# Designing a minibinder for a Jonesia Rieske (2Fe-2S) domain protein

Target sequence: MSLVLDTPLLSETATVCRVSDLEPGWGVAALLDWGSVALFRTVTGEVFAVDHRCACCGASVVARGIVGDRLVAGVRVPTVACPLHKHVFRLDTGECLTGAPAALPTVTVSVDGDDITIHRPSSV

Starting binder: QYFYGYNMTLEQKKAEMEELKGHFKSKKAMEDFFSWMIDVDRGLSKKDKEEAKKYMYKIIAQQ

Predicted structure:
């Protein structure tokens, strides 16, 4: 029988807070054993999770970003702007809307009742 | 796992500044961002915000 549990493993999921703990338009950061994740709640109650490191400069600042929205093909999509270099990223896809070559990685988040659970991406 | 944005400790704020200090092109850019970051946080008392700004200037002097 294998003793797999002798070595610490990275968490596959982490329940980090409740939706009611988030203020719409303000980001918070979750520091996990595999990385840092920025969480946002929109005014319509949607929850998004993205890498806390800015795709443009690598700084762990995305949770301090400026939340907004943009019309993309007639659909209003929520966005965050990096507070250092002002590049704007879609929160749903991570696509940069301001011409930066890299997307902001999105992170899978699930909501069960009011509990927010972050799922470790396969890349880490 | 640790969660910040609300009710952060002074020590957590210092650690955040230490992590970010290498990402600024100038002392002025660092001062502007850290001062804003400290001023807008809701979790630090006025005394702790003053201590965080003292720590900010210590970091800036070391650059």
């Amino acid at each position: 029988m294998s003793l797999v549990l002798d070595t610490p493993l990275l968490s596959e999921t982490a329940t980090v807070c409740r939706v009611s703990d988030l203020e719409p338009g303000w980001g918070v950061a979750a520091l996990l054993d595999w990385g840092s994740v920025a969480l946002f709640r929109t005014v319509t109650g949607e929850v998004f999770a993205v890498d806390h490191r800015c795709a443009c400069c690598g700084a762990s600042v995305v949770a301090r970003g400026i939340v907004g929205d943009r019309l993309v093909a007639g659909v209003r999509v929520p966005t965050v702007a990096c507070p250092l270099h002002k590049h704007v990223f879609r929160l749903d896809t991570g696509e940069c809307l301001t011409g930066a070559p890299a997307a902001l990685p999105t992170v899978t988040v699930s909501v069960d009742g009011d509990d927010i659970t972050i799922h470790r991406p396969s890349s880490v | 796992q640790y969660f910040y944005g609300y009710n952060m400790t002074l020590e957590q704020k210092k650690a955040e500044m230490e992590e970010l200090k290498g990402h600024f092109k100038s002392k002025k850019a660092m001062e502007d961002f850290f001062s804003w970051m400290i001023d807008v946080d809701r979790g630090l008392s006025k005394k702790d915000k003053e201590e965080a700004k003292k720590y900010m200037y210590k970091i800036i002097a070391q650059q």

Every structure and outcome here was predicted by computation, and none was measured.

## The helices and loops facing target R64, S60 and L84

Step 1 changed M to V at position 8, in a loop, and E to R at position 16, in the first helix, giving a far poorer predicted binder than the starting design. Binder M8 had only grazed target R64, while E16 had formed a salt bridge with it. The variant could not be placed reliably, but setting one arginine against another plausibly turned attraction into repulsion.

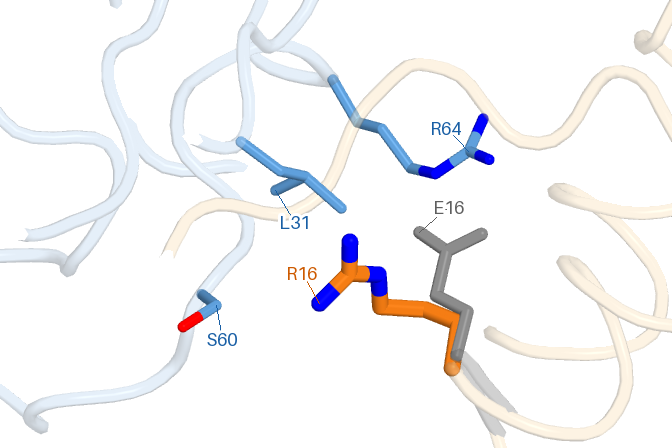
E to R at position 16, overlaid on the earlier pose near target L31, S60 and R64, with the old side chain gray, the new one orange and target residues blue. Dashes in these pictures mark polar contacts in a single prediction; the text goes by what most predictions agree on, which may be fewer bonds.

Step 2 combined L to H at position 20, in the first helix, with R to S at position 42, in a loop. This too was a far poorer predicted binder, with no dependable placement. Binder L20 had rested against target A59, S60 and V61, and R42 had paired with target E23. Histidine is more polar than leucine and serine cannot form a salt bridge, so either edit could have been costly.

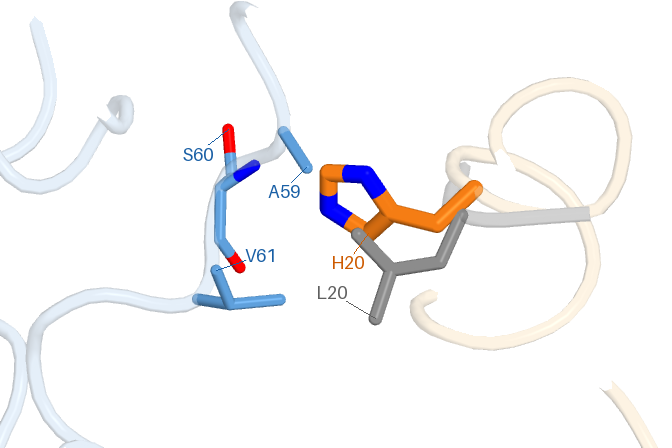
L to H at position 20, overlaid on the earlier pose beside target A59, S60 and V61.

In step 3, the loop edits F to Y at position 24 and R to E at position 42 made a much poorer predicted binder. Binder F24 had lain against target L84, a nonpolar partner with little to offer a hydroxyl group, and the glutamate put a like charge where R42 had attracted target E23. These explanations are tentative, as no trustworthy complex emerged.

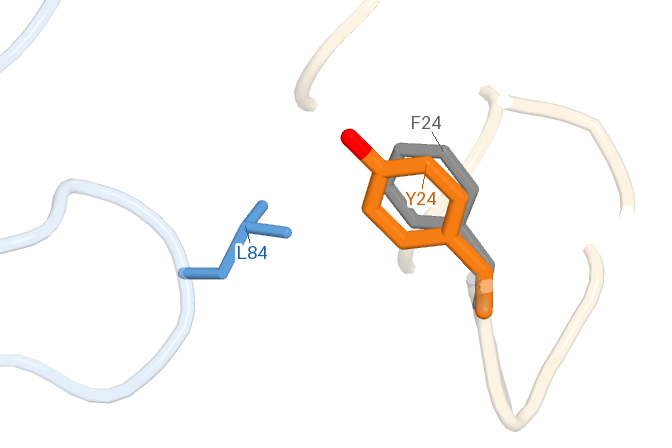
F to Y at position 24, overlaid on the earlier pose next to target L84.

A far poorer predicted binder also came from step 4, L to Q at position 20 with F to L at position 33, in the second helix. The pose was again uncertain. Glutamine put a polar group at the largely nonpolar L20 site, and leucine offered less surface than the binder's F33 ring, which had spanned target R64, P83 and L84.

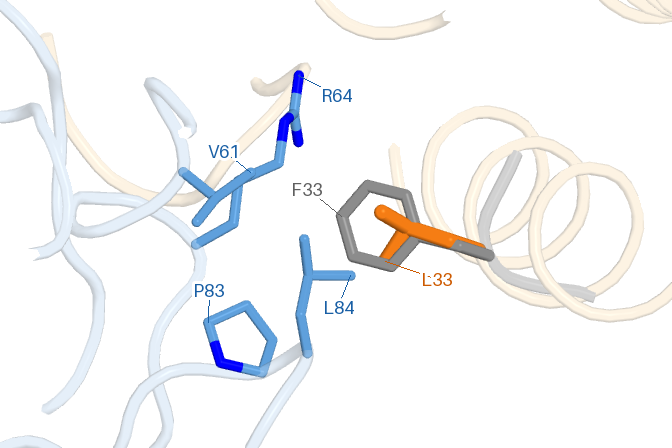
F to L at position 33, overlaid on the earlier pose among target V61, R64, P83 and L84.

Step 5 paired E to H at position 16 with W to Y at position 36, in the second helix, and the result was a much poorer predicted binder. Both original residues had engaged target R64, E16 by charge and W36 by packing. Losing the acid or shrinking the ring may have loosened that hold, though the variant had no reliable pose. The starting design remained the best design so far.

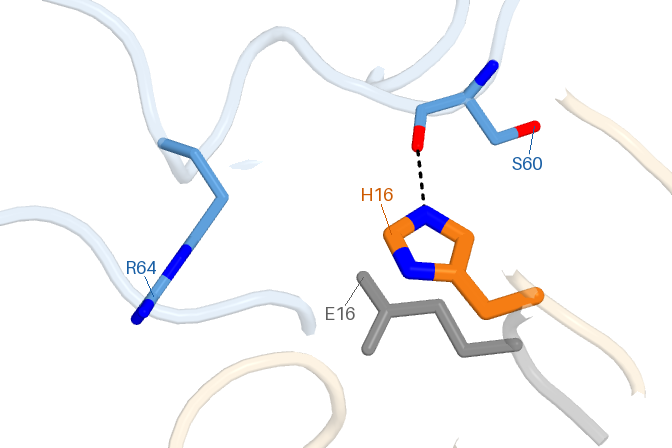
E to H at position 16, near target S60 and R64.

## The binder's strand and the loops near target W26 and H85

Step 6 made two loop edits, Y to N at position 6 and K to D at position 25, and yielded a better predicted binder. Binder Y6 had hydrogen-bonded to the backbone of target E23, whereas N6 lay against target W26. K25 had lacked a steady partner, and D25 came just within reach of target H85, whose ring can donate a hydrogen bond to an acid. Binder F3 also gained contact with target V16. Either edit could have been responsible, and both were carried forward.

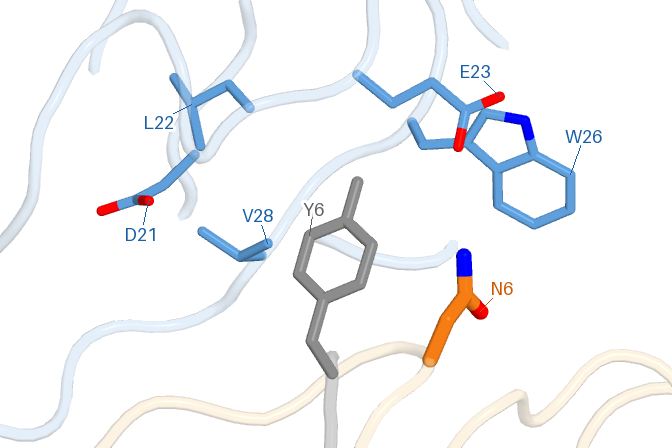
Y to N at position 6, with target D21, L22, E23, W26 and V28.

With F to I at position 3, in the strand, and K to M at position 13, in the first helix, step 7 was a better predicted binder than the best design so far. Binder F3 had touched target V16, C17 and A30, and I3 touched V16, V28 and A30. Isoleucine is hydrophobic and suits strands well. M13 made no lasting contact, but it removed a positive charge close to target R64, which may have eased repulsion. Elsewhere, binder Q1 gained a hydrogen bond to the backbone of target T15, and L20 lost contact with target S60. Both edits were kept, with the credit undivided.

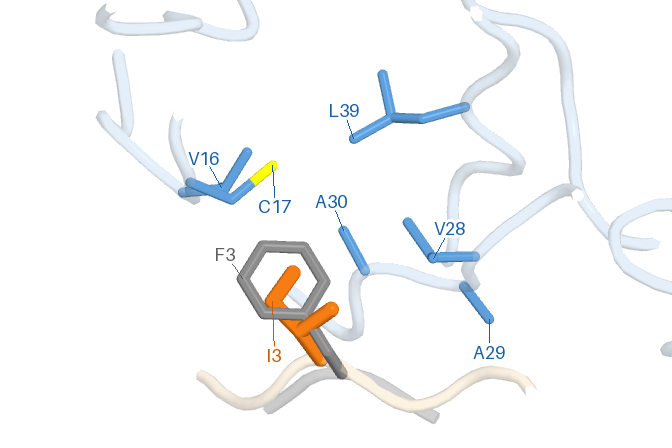
F to I at position 3, among target V16, C17, V28, A29, A30 and L39.

Step 8 introduced I to K at position 3 and E to A at position 16, producing a far poorer predicted binder that could not be positioned with confidence. Lysine brought a charge to the hydrophobic patch of target V16, V28 and A30, while alanine gave up the acid that had paired with target R64. Either could explain the decline.

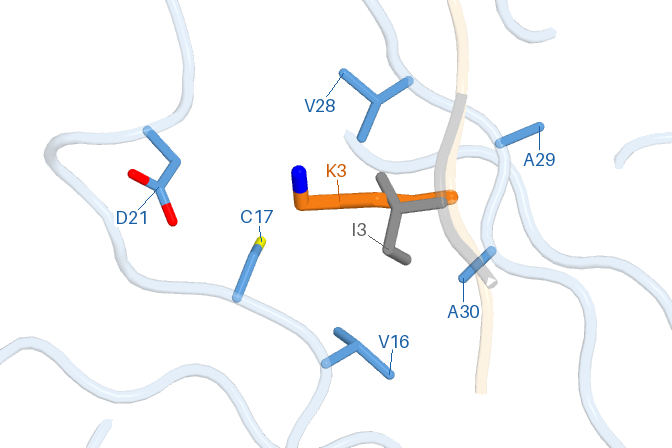
I to K at position 3, with target V16, C17, D21, V28, A29 and A30.

Step 9, Y to F at position 4 in the strand and D to L at position 25, was a much poorer predicted binder. Binder F4 kept the tyrosine's backbone hydrogen bond with target A29 and its packing against A29 and L31. By now D25 had been hydrogen-bonding to target H85, which L25 merely brushed. Hydrogen bonds from binder G5 to target R64 and from binder E19 to target S60 also disappeared. The contacts point toward the lost aspartate, although the tyrosine hydroxyl may have mattered too.

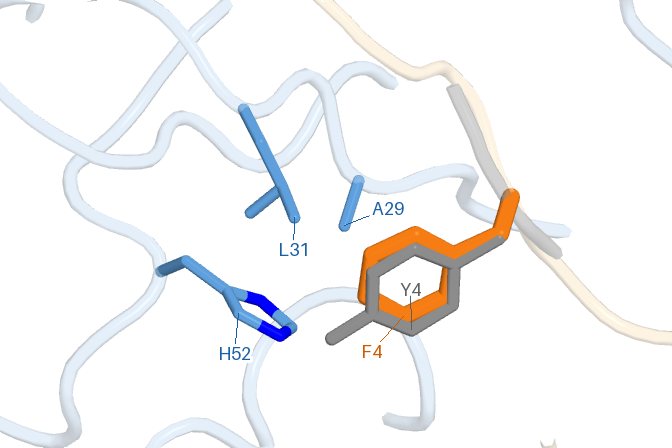
Y to F at position 4, beside target A29, L31 and H52.

In step 10, G to P at position 5, just past the strand, and E to D at position 16 gave a far poorer predicted binder. The backbone of binder G5 had hydrogen-bonded to target R64, whereas P5 leaned on target V28. The shorter D16 kept the salt bridge with R64 but not the packing. Binder Y4 lost its packing with target A29 and F33 with R64, and Q1 traded its bond to target T15 for one to L31. Proline's rigid backbone may have distorted the end of the strand, or aspartate's shorter reach may have shifted the helix.

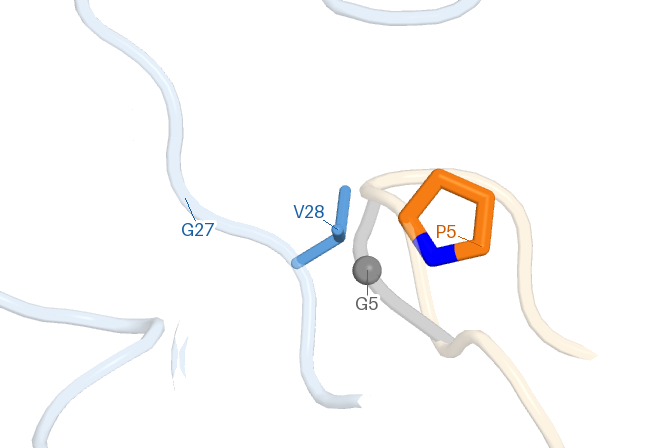
G to P at position 5, next to target G27 and V28.

Step 11 altered the strand twice, I to R at position 3 and Y to L at position 4. The variant was a far poorer predicted binder. Binder R3 left the patch around target V16 and A30 for L31, while L4 met target V28 and lost the backbone pairing with A29. Binder Q1, E16 and E19 lost contacts too. The strand seems to have slipped out of alignment, perhaps because a charge was unwelcome on that patch or because the tyrosine ring had anchored it.

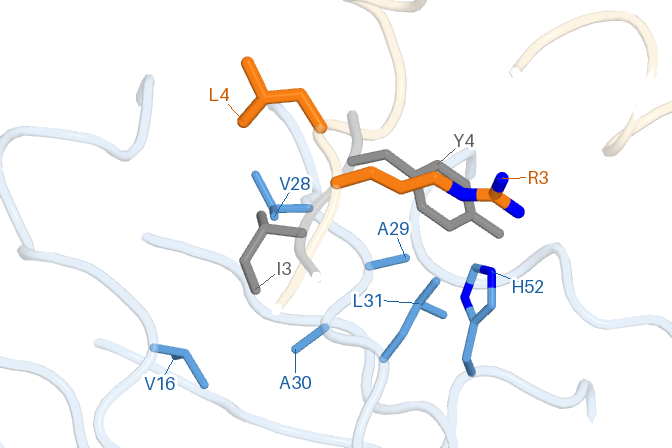
I to R at position 3 and Y to L at position 4, with target V16, V28, A29, A30, L31 and H52.

## The loop facing target C57 to A59 and H85

Step 12 brought D to E at position 25 and R to M at position 42, and was a poorer predicted binder. Binder E25 kept the negative charge but only skimmed target H85, suggesting that the hydrogen bond depended on aspartate's length. M42 found no stable partner in place of the salt bridge with target E23, and binder E19 lost its bond to target S60. The step 7 design remained the best design so far.

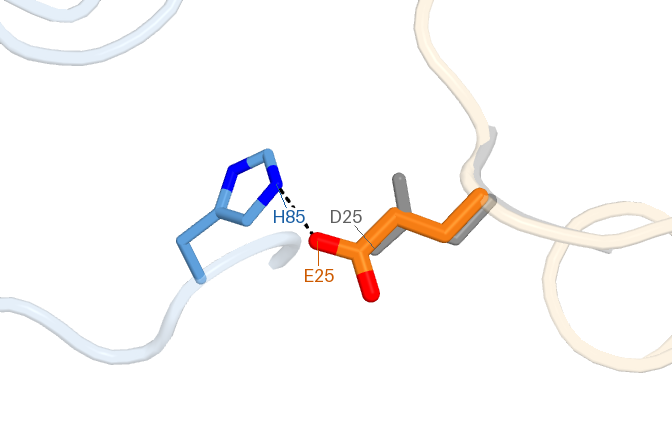
D to E at position 25, near target H85.

A better predicted binder resulted from step 13, H to F at position 23 in the loop and A to D at position 29 in the second helix. Binder H23 had touched only target A59, whereas F23 covered C57, G58 and A59. Such small residues leave a shallow surface on which a nonpolar ring can lie. Binder position 29 had no steady target contact before or after, so phenylalanine is the likelier cause, though it was not tested alone. Both edits were carried forward.

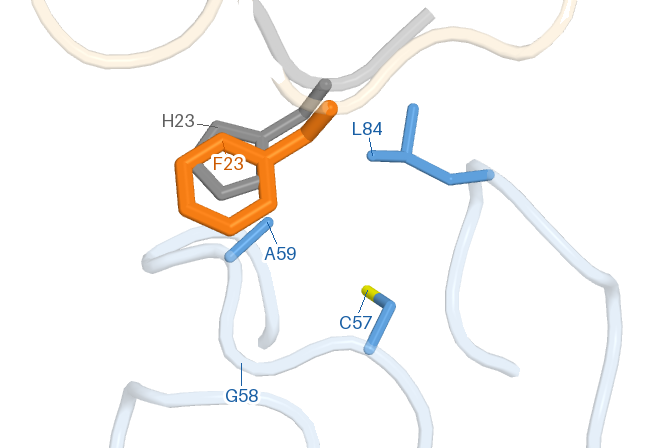
H to F at position 23, with target C57, G58, A59 and L84.

Step 14 restored two starting residues, F to H at position 23 and D to K at position 25, and proved a far poorer predicted binder than the new best design so far. Binder H23 again reached only target A59, and K25 made glancing contact with target H85 instead of a hydrogen bond. Binder Q1 gained contact with target L32, but this apparently could not offset the weakened loop.

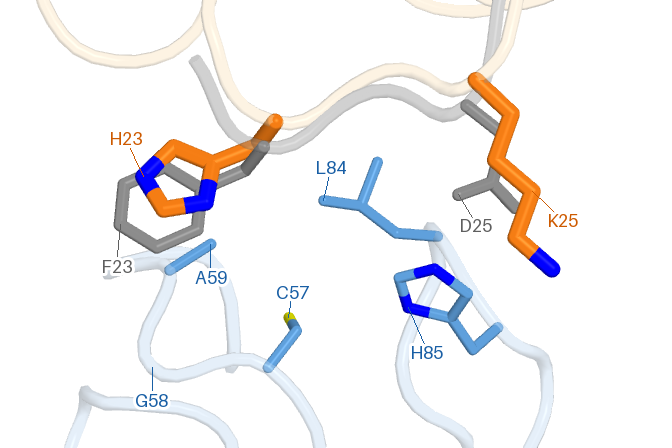
F to H at position 23 and D to K at position 25, with target C57, G58, A59, L84 and H85.

## The patches around target A30, A59 and R64

Step 15 used I to M at position 3 and E to T at position 19, in the first helix, and came out a poorer predicted binder. Binder M3 kept isoleucine's contacts, by then target V16, C17 and A30, and added V28. T19 lost the faint contact E19 had with target S60. These small changes do not clearly explain the result, though methionine's flexibility or threonine's weak preference for helices could have contributed.

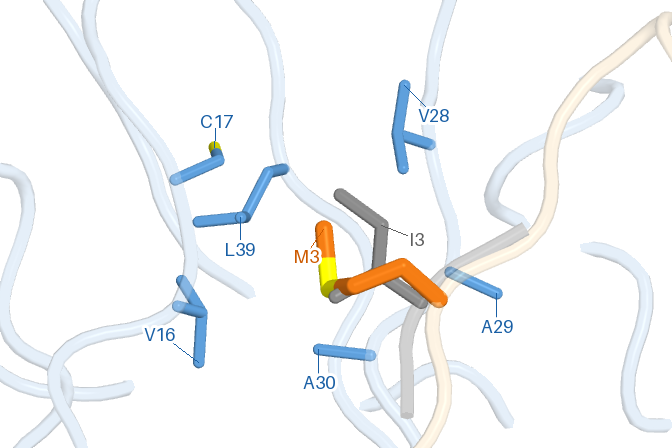
I to M at position 3, among target V16, C17, V28, A29, A30 and L39.

In step 16, E to Q at position 16 and F to I at position 23 led to a much poorer predicted binder. Neutral Q16 lost the salt bridge and only grazed target S60 and R64. Binder I23 met target L84 instead of C57 to A59, suggesting that a branched side chain could not stand in for the flat ring. Binder D25 also lost its bond to target H85, and F33 its contact with R64.

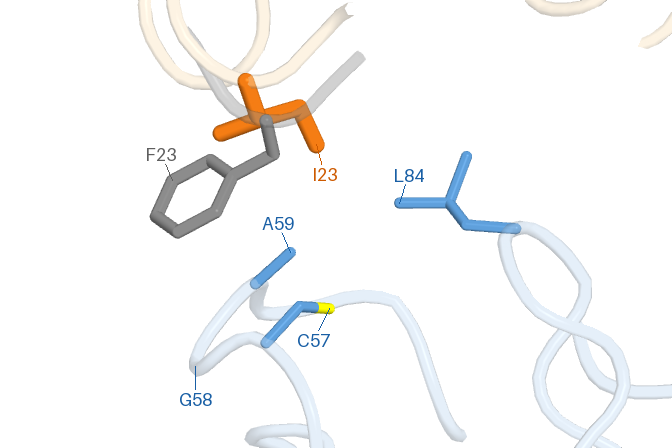
F to I at position 23, with target C57, G58, A59 and L84.

Step 17 joined I to L at position 3 with E to Q at position 16, making a poorer predicted binder. Binder L3 kept isoleucine's partners and added target V28. Q16 hydrogen-bonded to target R64 without the pull of an opposite charge, and binder F33 again lost contact with R64. The decline was smaller than in step 16, which shared the glutamine, hinting that losing F23 cost more than exchanging isoleucine for leucine.

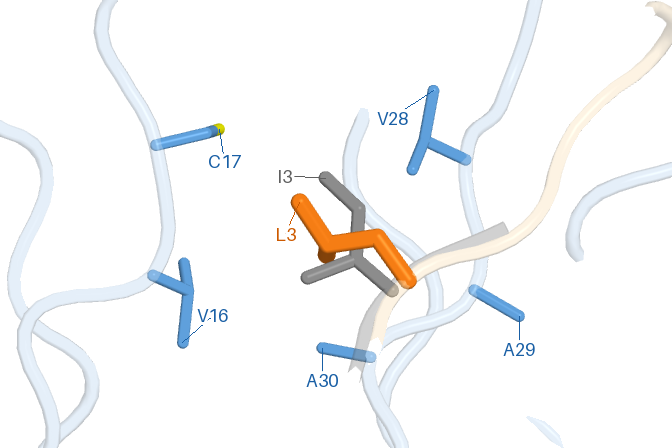
I to L at position 3, beside target V16, C17, V28, A29 and A30.

## The whole interface

The best design overall came from step 13 and carried the edits of steps 6, 7 and 13. It was a far better predicted binder than the starting design, with a confidently modelled interface.

Final binder: QYIYGNNMTLEQMKAEMEELKGFFDSKKDMEDFFSWMIDVDRGLSKKDKEEAKKYMYKIIAQQ

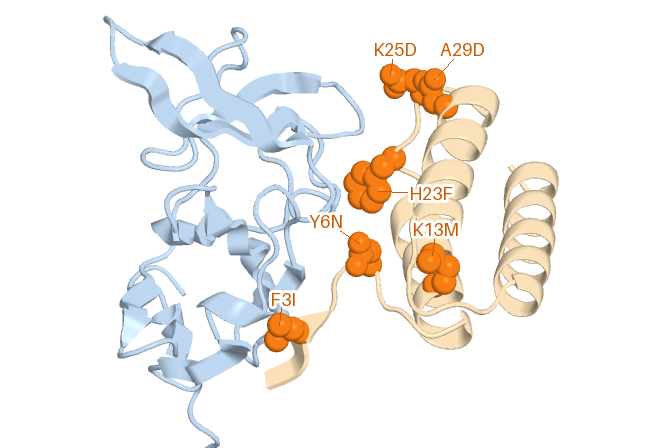
The final complex, with the target pale blue, the binder pale orange and side chains that differ from the start as orange spheres.

The predictions favor a binder strand at positions 1 to 4 whose backbone pairs with target A29 and L31, with Y2 and Y4 packed alongside and a hydrophobic residue at position 3, isoleucine faring best. They favor surrounding target R64 with a glutamate at position 16 and the bulky F33, W36 and M37, with no positive charge nearby. Binder L20 and F24 supply nonpolar cover for target V61 and L84, and a phenylalanine at position 23 suits the shallow C57 to A59 surface. At the edges, the favored pairings are binder D25 with target H85, binder R42 with target E23, and binder N6 and V40 with target W26.

The predictions argue against a positive charge at position 3, proline at 5, polar residues at 20, and replacing Y4, E16, F23, D25 or R42. Because every step changed two residues, these preferences are inferences from paired edits.